Student: Which surface of the target does this binder cover? The target is a DUF386 domain-containing protein from Negativicutes: MIYGNIHQQETYEFLPAAIRRCLTFARTPEFAALATGSHPIEGKECFVNIASYTTKPEAECSWEAHKDYLDIHILSEGSEYIDIAFLENMKLGAYHKDSDYQEVTGKSQARVLLQPGDFLICFPEDGHKPGIAAETPAPLKKGIFKVRI
The starting antibody, heavy and then light variable domain, is: VH: EVQLLESGGGVVQPGGSLRLSCAASGFTIKYYAMNWVRQAPGRGLEWVSAILGNQGNTYYADSVKGRFTISRDNSKNTLYLQMNSLRAEDTAVYYCAKGKPSSGSRGVLTPIDYWGQGTLVTVSS VL: DIVMTQSPLSLPVTPGEPASISCRSSQSLTDFLDKTLLDWYLQKPGQSPQLLIYLVSKRFSGVPDRFSGSGSGTDFTLKISRVEAEDVGVYYCMQYLNDRPTFGQGTRLEIK

In silico complex, binder last:
């Protein structure tokens, strides 16, 4: 997993080109204006889900992981905590192939704060629990980029 | 066994409010897309709202946006629909409906594989 | 919203005969992941709806193999190879390509 900010462009030049294209797009007004839903960037190889929701207490949030795609979580509005853990330290439930969704349970190993422009890259080994309220429940808007592995 | 038990329907005047509840059992609600679908008497099906599994992304039909709020309580395994500013055209049987597993990170709605028995909402003056 | 148009709206059928229900969408239902987001539901008299077919042609668990779905783009068909008395009800197609699913008007299948 990689935690950073989209405006630190030079710092992340080592990343694969597919990931760098997502970070570049996230800096544009076109990204900020996207409606909720799924938007292609490069066919099946790369797309972004624009999500709006209200943050919740940690106990009401869910762990997730993915096998076919990595995630890049980038906030455009509001803030959230995302809890993280390596999957080898977690208990795996069912895997739902049609949605590329792995059910995960277990203890958090770390927590990151995302504010507008911050990102978190979650690889298939990275369990993550997004949507956690930083103080009180509040609305947010973010892009969740999916890059095919 | 998947079960969905709706409650909270009744008779209400135009402009009034109701809160529908759906107690779910046989699965953990937080992993699944959950829907409300309604059917006016003698009419077809109309999708109303959904909340996705992981992140709780919410979606609304244009006919109810701004008036209805979908929510859930994962600790009680219960789905809710808060209905405000009710109109005569909101008169329907309201079904709680379970989708397939959904990652909130995809933001994609799913097929609806299990339905409750419905609760009747009547808006009349 | 994507408009779903079913035909016929009423379908009287003799038991043992085939039945065919058409569903047409106002735009293609195929997403950029090459999934076609079209499902079929049956509402039997006095009952809640039930899923029959998802993703155009996949039968849901417990659905008899006399039910089949086909189609692409904007044109979709549900077929019943031999209608049985238990198949009576209203059949709906549903699309969920965008963030607002819509149903067809329904096709009432009746035994004549």
């Amino acid at each position: 997993m990689i935690y950073g900010n989209i405006h630190q462009q030079e710092t992340y030049e080592f990343l694969p080109a597919a990931i760098r294209r997502c970070l570049t797009f996230a800096r544009t007004p076109e990204f900020a204006a996207l409606a909720t839903g799924s938007h292609p960037i490069e066919g099946k190889e790369c797309f972004v889900n624009i999500a709006s929701y209200t943050t919740k207490p940690e106990a009401e949030c869910s762990w997730e992981a993915h096998k076919d795609y990595l995630d890049i979580h980038i906030l455009s509005e509001g803030s959230e905590y995302i809890d993280i853990a390596f999957l080898e330290n977690m208990k795996l439930g069912a895997y739902h192939k049609d949605s590329d969704y792995q059910e995960v349970t277990g203890k958090s190993q770390a927590r990151v704060l995302l504010q507008p422009g911050d990102f978190l890259i979650c690889f298939p080994e990275d369990g993550h629990k997004p949507g956690i309220a930083a103080e009180t429940p509040a609305p947010l808007k973010k892009g969740i980029f999916k890059v095919r592995i | 066994e998947v079960q969905l038990l709706e409650s909270g329907g009744g008779v209400v005047q135009p402009g009034g409010s109701l809160r529908l509840s759906c107690a779910a059992s046989g699965f953990t609600i937080k992993y699944y897309a959950m829907n409300w679908v309604r059917q006016a008497p003698g009419r077809g099906l109309e999708w109303v709202s959904a909340i996705l599994g992981n992140q709780g992304n919410t979606y609304y039909a244009d006919s109810v946006k701004g008036r209805f709020t979908i929510s859930r309580d994962n600790s009680k395994n219960t789905l809710y629909l808060q209905m405000n500013s009710l109109r005569a055209e909101d008169t329907a049987v309201y079904y709680c409906a379970k989708g397939k597993p959904s990652s909130g990170s995809r933001g994609v709605l799913t097929p609806i594989d299990y339905w409750g028995q419905g609760t009747l909402v009547t808006v009349s003056s | 919203d994507i408009v779903m148009t079913q035909s016929p709206l009423s379908l009287p059928v003799t038991p043992g005969e085939p039945a065919s229900i058409s569903c047409r969408s106002s735009q293609s239902l195929t997403d950029f992941l090459d999934k076609t987001l079209l499902d079929w539901y049956l509402q039997k008299p006095g009952q809640s709806p039930q899923l029959l077919i998802y993703l155009v042609s996949k039968r849901f668990s417990g659905v008899p193999d006399r039910f089949s779905g086909s189609g692409s783009g904007t044109d979709f068909t549900l077929k019943i190879s031999r209608v049985e008395a238990e198949d009576v009800g209203v059949y709906y197609c549903m699309q969920y390509l965008n963030d607002r699913p819509t149903f067809g008007q329904g096709t009432r299948l009746e035994i004549k």

Tutor: It covers a face built mostly from strands, with loops at the rim. One part is polar and charged: target N49, S52, K56, E64, S99 and K146. Another offers rings and flatter nonpolar patches: target P40, F47, Y53, H96 and Y101. The heavy chain reaches most of this, while the first light-chain loop, CDR-L1, sits over S38, P40, K44 and F47. Residues are numbered sequentially along each chain. Everything we discuss, structures and outcomes alike, is a plausible computed prediction that no experiment has checked.

Student: First step: how would you rate light L to R at position 33 as a replacement?

Tutor: Harmful, most likely, and by a wide predicted margin. The working design stays the starting one. L33, in CDR-L1, packs against target K44 and F47. The model finds no reliable placement for the variant, so its new contacts are unknown. A plausible reason is that R brings positive charge close to K44, which is also positive.

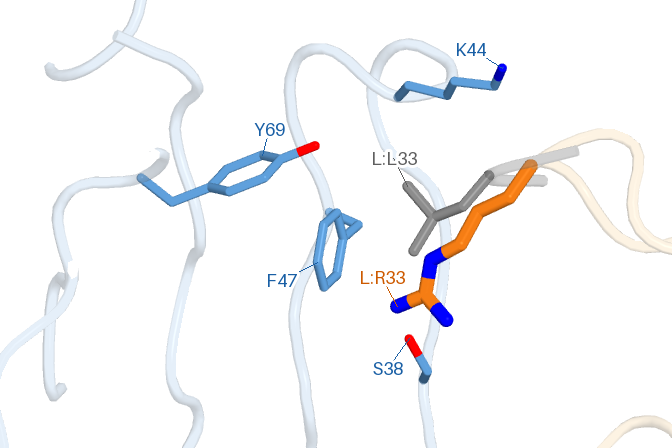
Light L33R, with the old side chain gray, the new one orange and target residues S38, K44, F47 and Y69 blue. Here and below, any dashes link polar atoms that lie close in one sampled model; a bond that most other predictions lack is treated as absent in the text.

Student: Would one expect light K to Y at position 58 to bind less well than the working design?

Tutor: Yes, the prediction is for weaker binding, so K58 stays. It sits in CDR-L2 and only grazes target D98. The variant's pose is too uncertain to read, but Y gives up a positive charge near an acidic residue, which may be part of the cost.

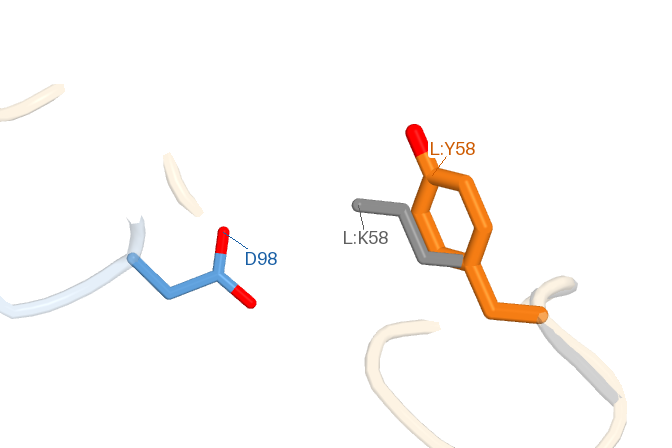
Light K58Y, laid onto the earlier design's pose, near target D98.

Student: Could heavy Y to F at position 31 strengthen binding?

Tutor: No, it is predicted to reduce it, and Y31 is kept. This CDR-H1 residue lies against target Y101 and E103. F differs from Y only in lacking the hydroxyl, so that polar group may matter here, although no hydrogen bond is modelled for it. The variant itself has no dependable pose.

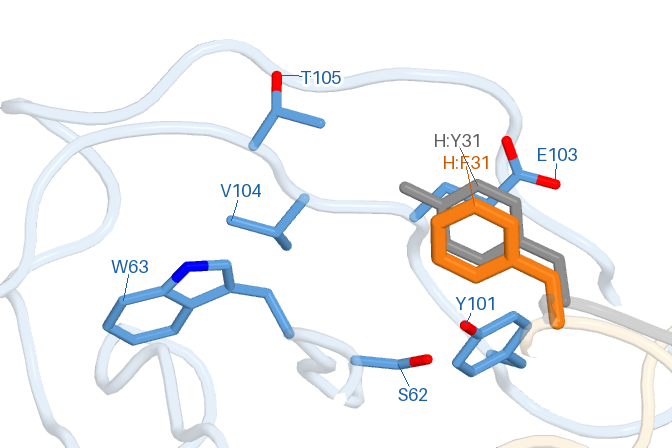
Heavy Y31F, with target S62, W63, Y101, E103, V104 and T105.

Student: Does light F to I at position 32 push affinity up or down?

Tutor: Down, by prediction, so F32 remains. In CDR-L1, its ring nestles against target S38, H39, P40 and F47. I is still greasy but has no aromatic ring, which perhaps explains the loss. The model can't place the variant with confidence.

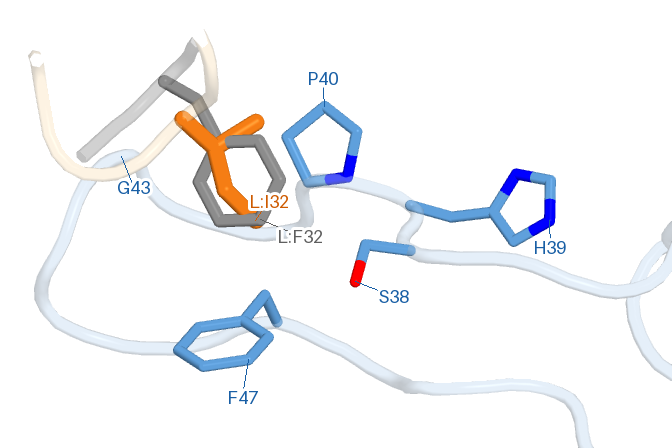
Light F32I, with target S38, H39, P40, G43 and F47.

Student: How would you describe the impact of heavy K to Y at position 30?

Tutor: Negative, most likely, and the predicted drop is large. The working design is unchanged. K30, in CDR-H1, makes only slight contact with target C61 and S62. So little contact doesn't explain so big a loss, and the variant's pose is too unsure to help.

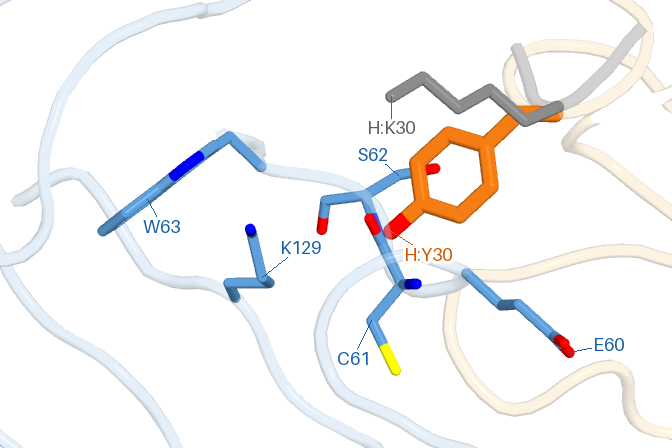
Heavy K30Y, laid onto the earlier design's pose, near target E60, C61, S62, W63 and K129.

Student: And light D to E at position 34, how does that replacement rate?

Tutor: Harmful, most likely, so D34 stays. This CDR-L1 residue forms a salt bridge with target K44. E carries the same charge on a longer side chain, so the extra length may be what fits poorly. Again, no trustworthy pose shows where E goes.

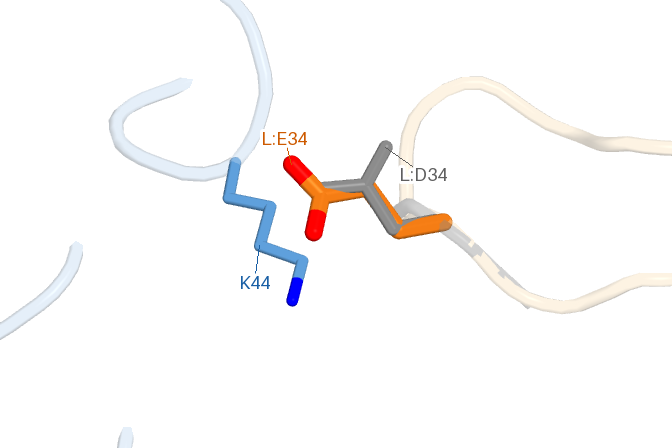
Light D34E, beside target K44.

Student: Would you anticipate weaker binding from heavy S to Y at position 103?

Tutor: No, the prediction is for better binding, and Y103 joins the working design. S103, in CDR-H3, hydrogen-bonds to target E64 and touches Y101. Y103 gives up that bond and packs on H96 and Y101, so a broad aromatic surface probably suits these ringed neighbors. The whole pose shifts too: heavy Y59 now packs on T36, while heavy Y31 leaves Y101 and E103. The gain may not be local alone.

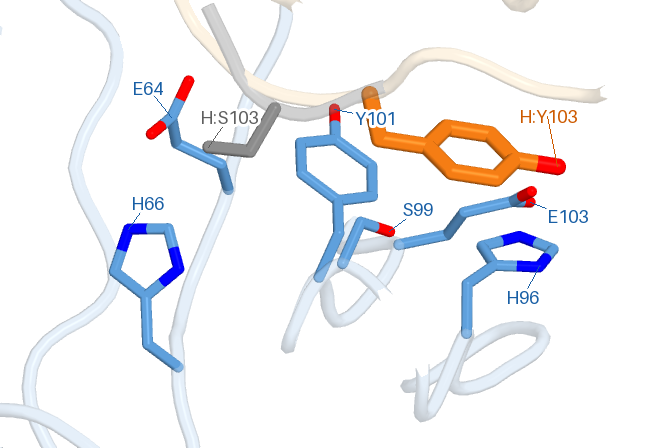
Heavy S103Y, with target E64, H66, H96, S99, Y101 and E103.

Student: Could heavy R to N at position 106 improve binding to the target?

Tutor: Yes, it is predicted to, and N106 is carried forward alongside Y103. R106, also in CDR-H3, packs on target G37, N49 and A51 and hydrogen-bonds to S38. N106 instead hydrogen-bonds to N49 and packs on N49 and I144. A shorter, neutral polar group may simply sit better beside polar N49. Elsewhere the contacts are mixed, with heavy N54 gaining a backbone hydrogen bond to K56 but leaving Y101.

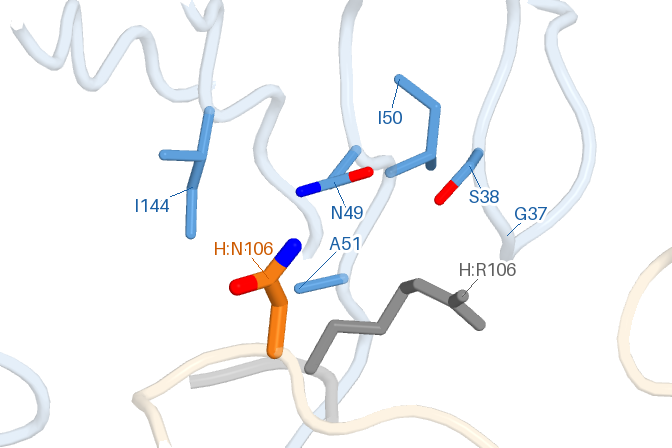
Heavy R106N, with target G37, S38, N49, I50, A51 and I144.

Student: Light L to R at position 33 comes round again, now on a design with Y103 and N106. Up or down this time?

Tutor: Up, by prediction, and R33 enters the working design. L33 now packs only on target K44, no longer on F47, and R33 hydrogen-bonds to S38. The same replacement is predicted to be very costly on the starting design, so its value appears to depend on the surrounding interface. That polar bond may offset the nearby positive charge of K44.

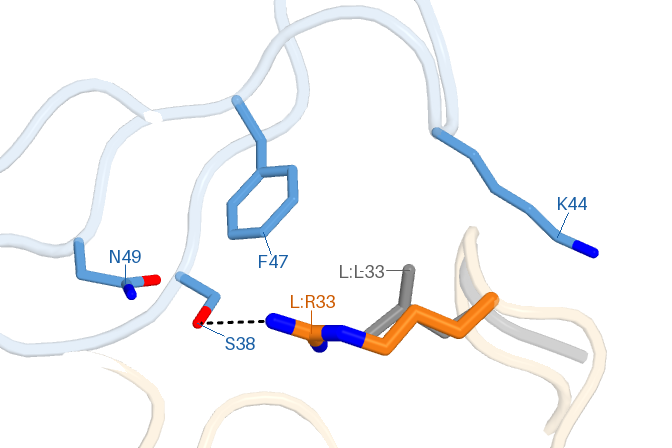
Light L33R in the later design, with target S38, K44, F47 and N49.

Student: What is the impact of heavy Y to S at position 103, which restores the original residue?

Tutor: Negative, most likely, so Y103 stays. Y103 packs on target H96, S99 and Y101, while S103 keeps only a hydrogen bond to S99. Losing the aromatic surface is the likeliest reason for the predicted loss. Heavy S105 also loses hydrogen bonds to E64 and K146, and heavy N106 loses its bond to N49.

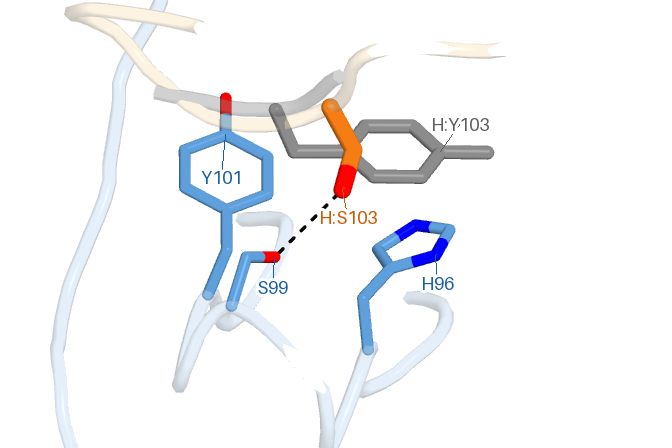
Heavy Y103S, with target H96, S99 and Y101.

Student: How would you rate heavy G to V at position 104?

Tutor: Harmful, most likely, and severely so by prediction. G104 is retained. It sits in CDR-H3 and just brushes target E64 and Y101; V104 just brushes S99. The neighbors change more: heavy S105 loses backbone hydrogen bonds to N49 and E64. A bulkier side chain may disturb this stretch of the loop.

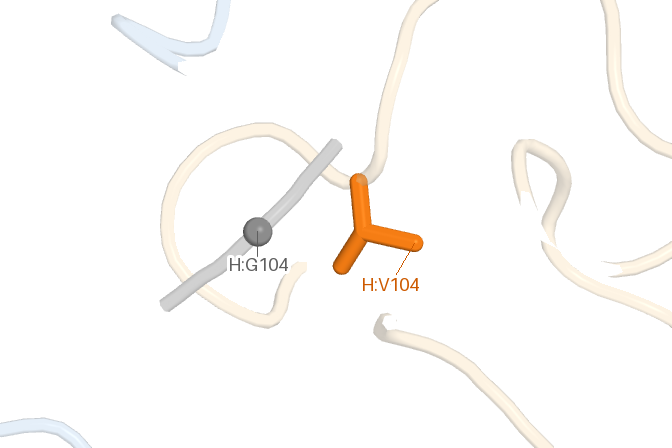
Heavy G104V, with the old binder laid onto the new pose and no target residue close enough to draw.

Student: Would light F to P at position 32 be expected to bind less well than the working design?

Tutor: Yes, it is predicted to bind less well, and F32 is kept. F32 packs on target S38, P40, G43 and F47, whereas P32 reaches only P40 and F47. As with I, the aromatic ring is gone, which probably costs contact. Light D34 and R33 gain some packing, but heavy N57 loses its hydrogen bond to the backbone of S52.

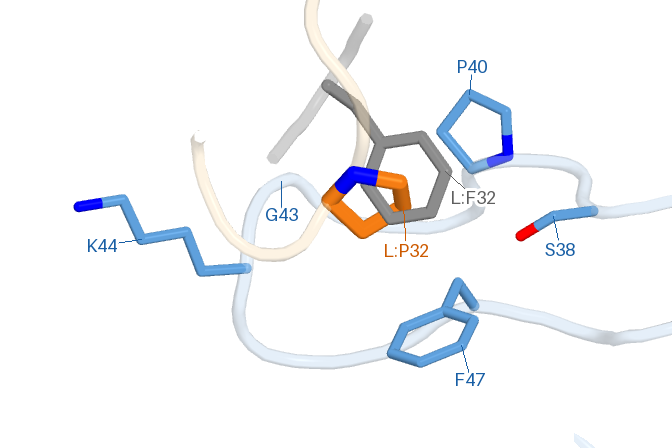
Light F32P, with target S38, P40, G43, K44 and F47.

Student: Could heavy G to E at position 104 boost binding?

Tutor: No, the model predicts a loss, again a large one, so G104 remains. E104 packs on target S99, yet heavy Y103 loses its packing there and heavy N54 loses its backbone hydrogen bond to K56. V and E differ in charge but both add bulk, so size is the simplest shared explanation.

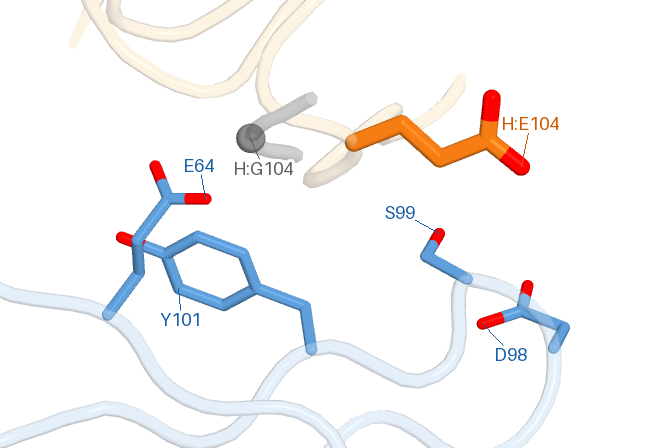
Heavy G104E, with target E64, D98, S99 and Y101.

Student: Light F to Y at position 32 keeps the ring. Does it send affinity up or down?

Tutor: Down, by prediction, and the working design stands. Y32 packs on target F47 and Y69, losing S38, P40 and G43 as the pose shifts. The added hydroxyl may be unwelcome in this spot.

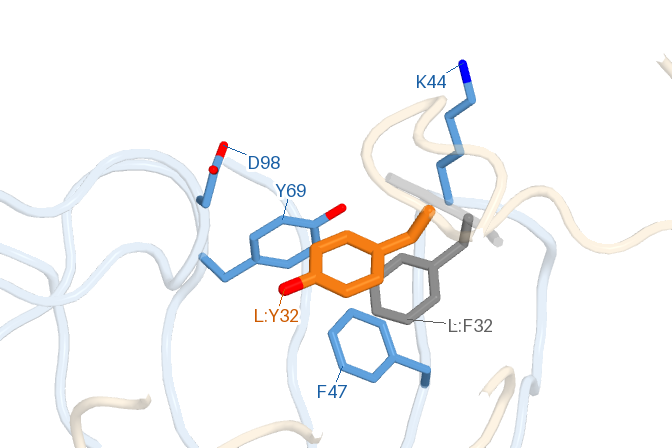
Light F32Y, with the old binder laid onto the new pose, near target K44, F47, Y69 and D98.

Student: Which design finishes as the overall best?

Tutor: The one carrying heavy Y103, heavy N106 and light R33, predicted to be far better than the start. Its sequence is: VH: EVQLLESGGGVVQPGGSLRLSCAASGFTIKYYAMNWVRQAPGRGLEWVSAILGNQGNTYYADSVKGRFTISRDNSKNTLYLQMNSLRAEDTAVYYCAKGKPSYGSNGVLTPIDYWGQGTLVTVSS VL: DIVMTQSPLSLPVTPGEPASISCRSSQSLTDFRDKTLLDWYLQKPGQSPQLLIYLVSKRFSGVPDRFSGSGSGTDFTLKISRVEAEDVGVYYCMQYLNDRPTFGQGTRLEIK

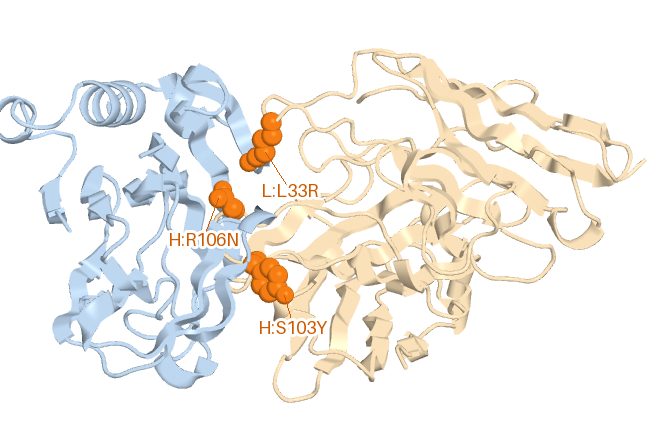
The whole final complex, target pale blue and binder pale orange, with the side chains that differ from the start as orange spheres.

Student: So what does this target want from a binder?

Tutor: The predictions favor an aromatic side chain at heavy 103, against target H96, S99 and Y101; Y is predicted to beat S there in two different designs. At heavy 106 they favor a small, neutral polar residue beside N49, though only R and N are compared. Heavy 104 should stay G, since both larger side chains are predicted to fare very badly. Light 32 favors F specifically: I, P and Y all lose in the predictions. Light 34 favors D, short and acidic, facing K44, over the longer E. Light 33 is conditional, with R favored only once Y103 and N106 are in place, and which of those two matters is untested. Heavy K30 and Y31 and light K58 are best left alone, although they are tested only in the starting design. Heavy N54, N57, T58 and S105 supply many of the polar contacts with K56, S52, N49, E64 and K146, but they are never replaced, so their importance is inferred from contacts alone.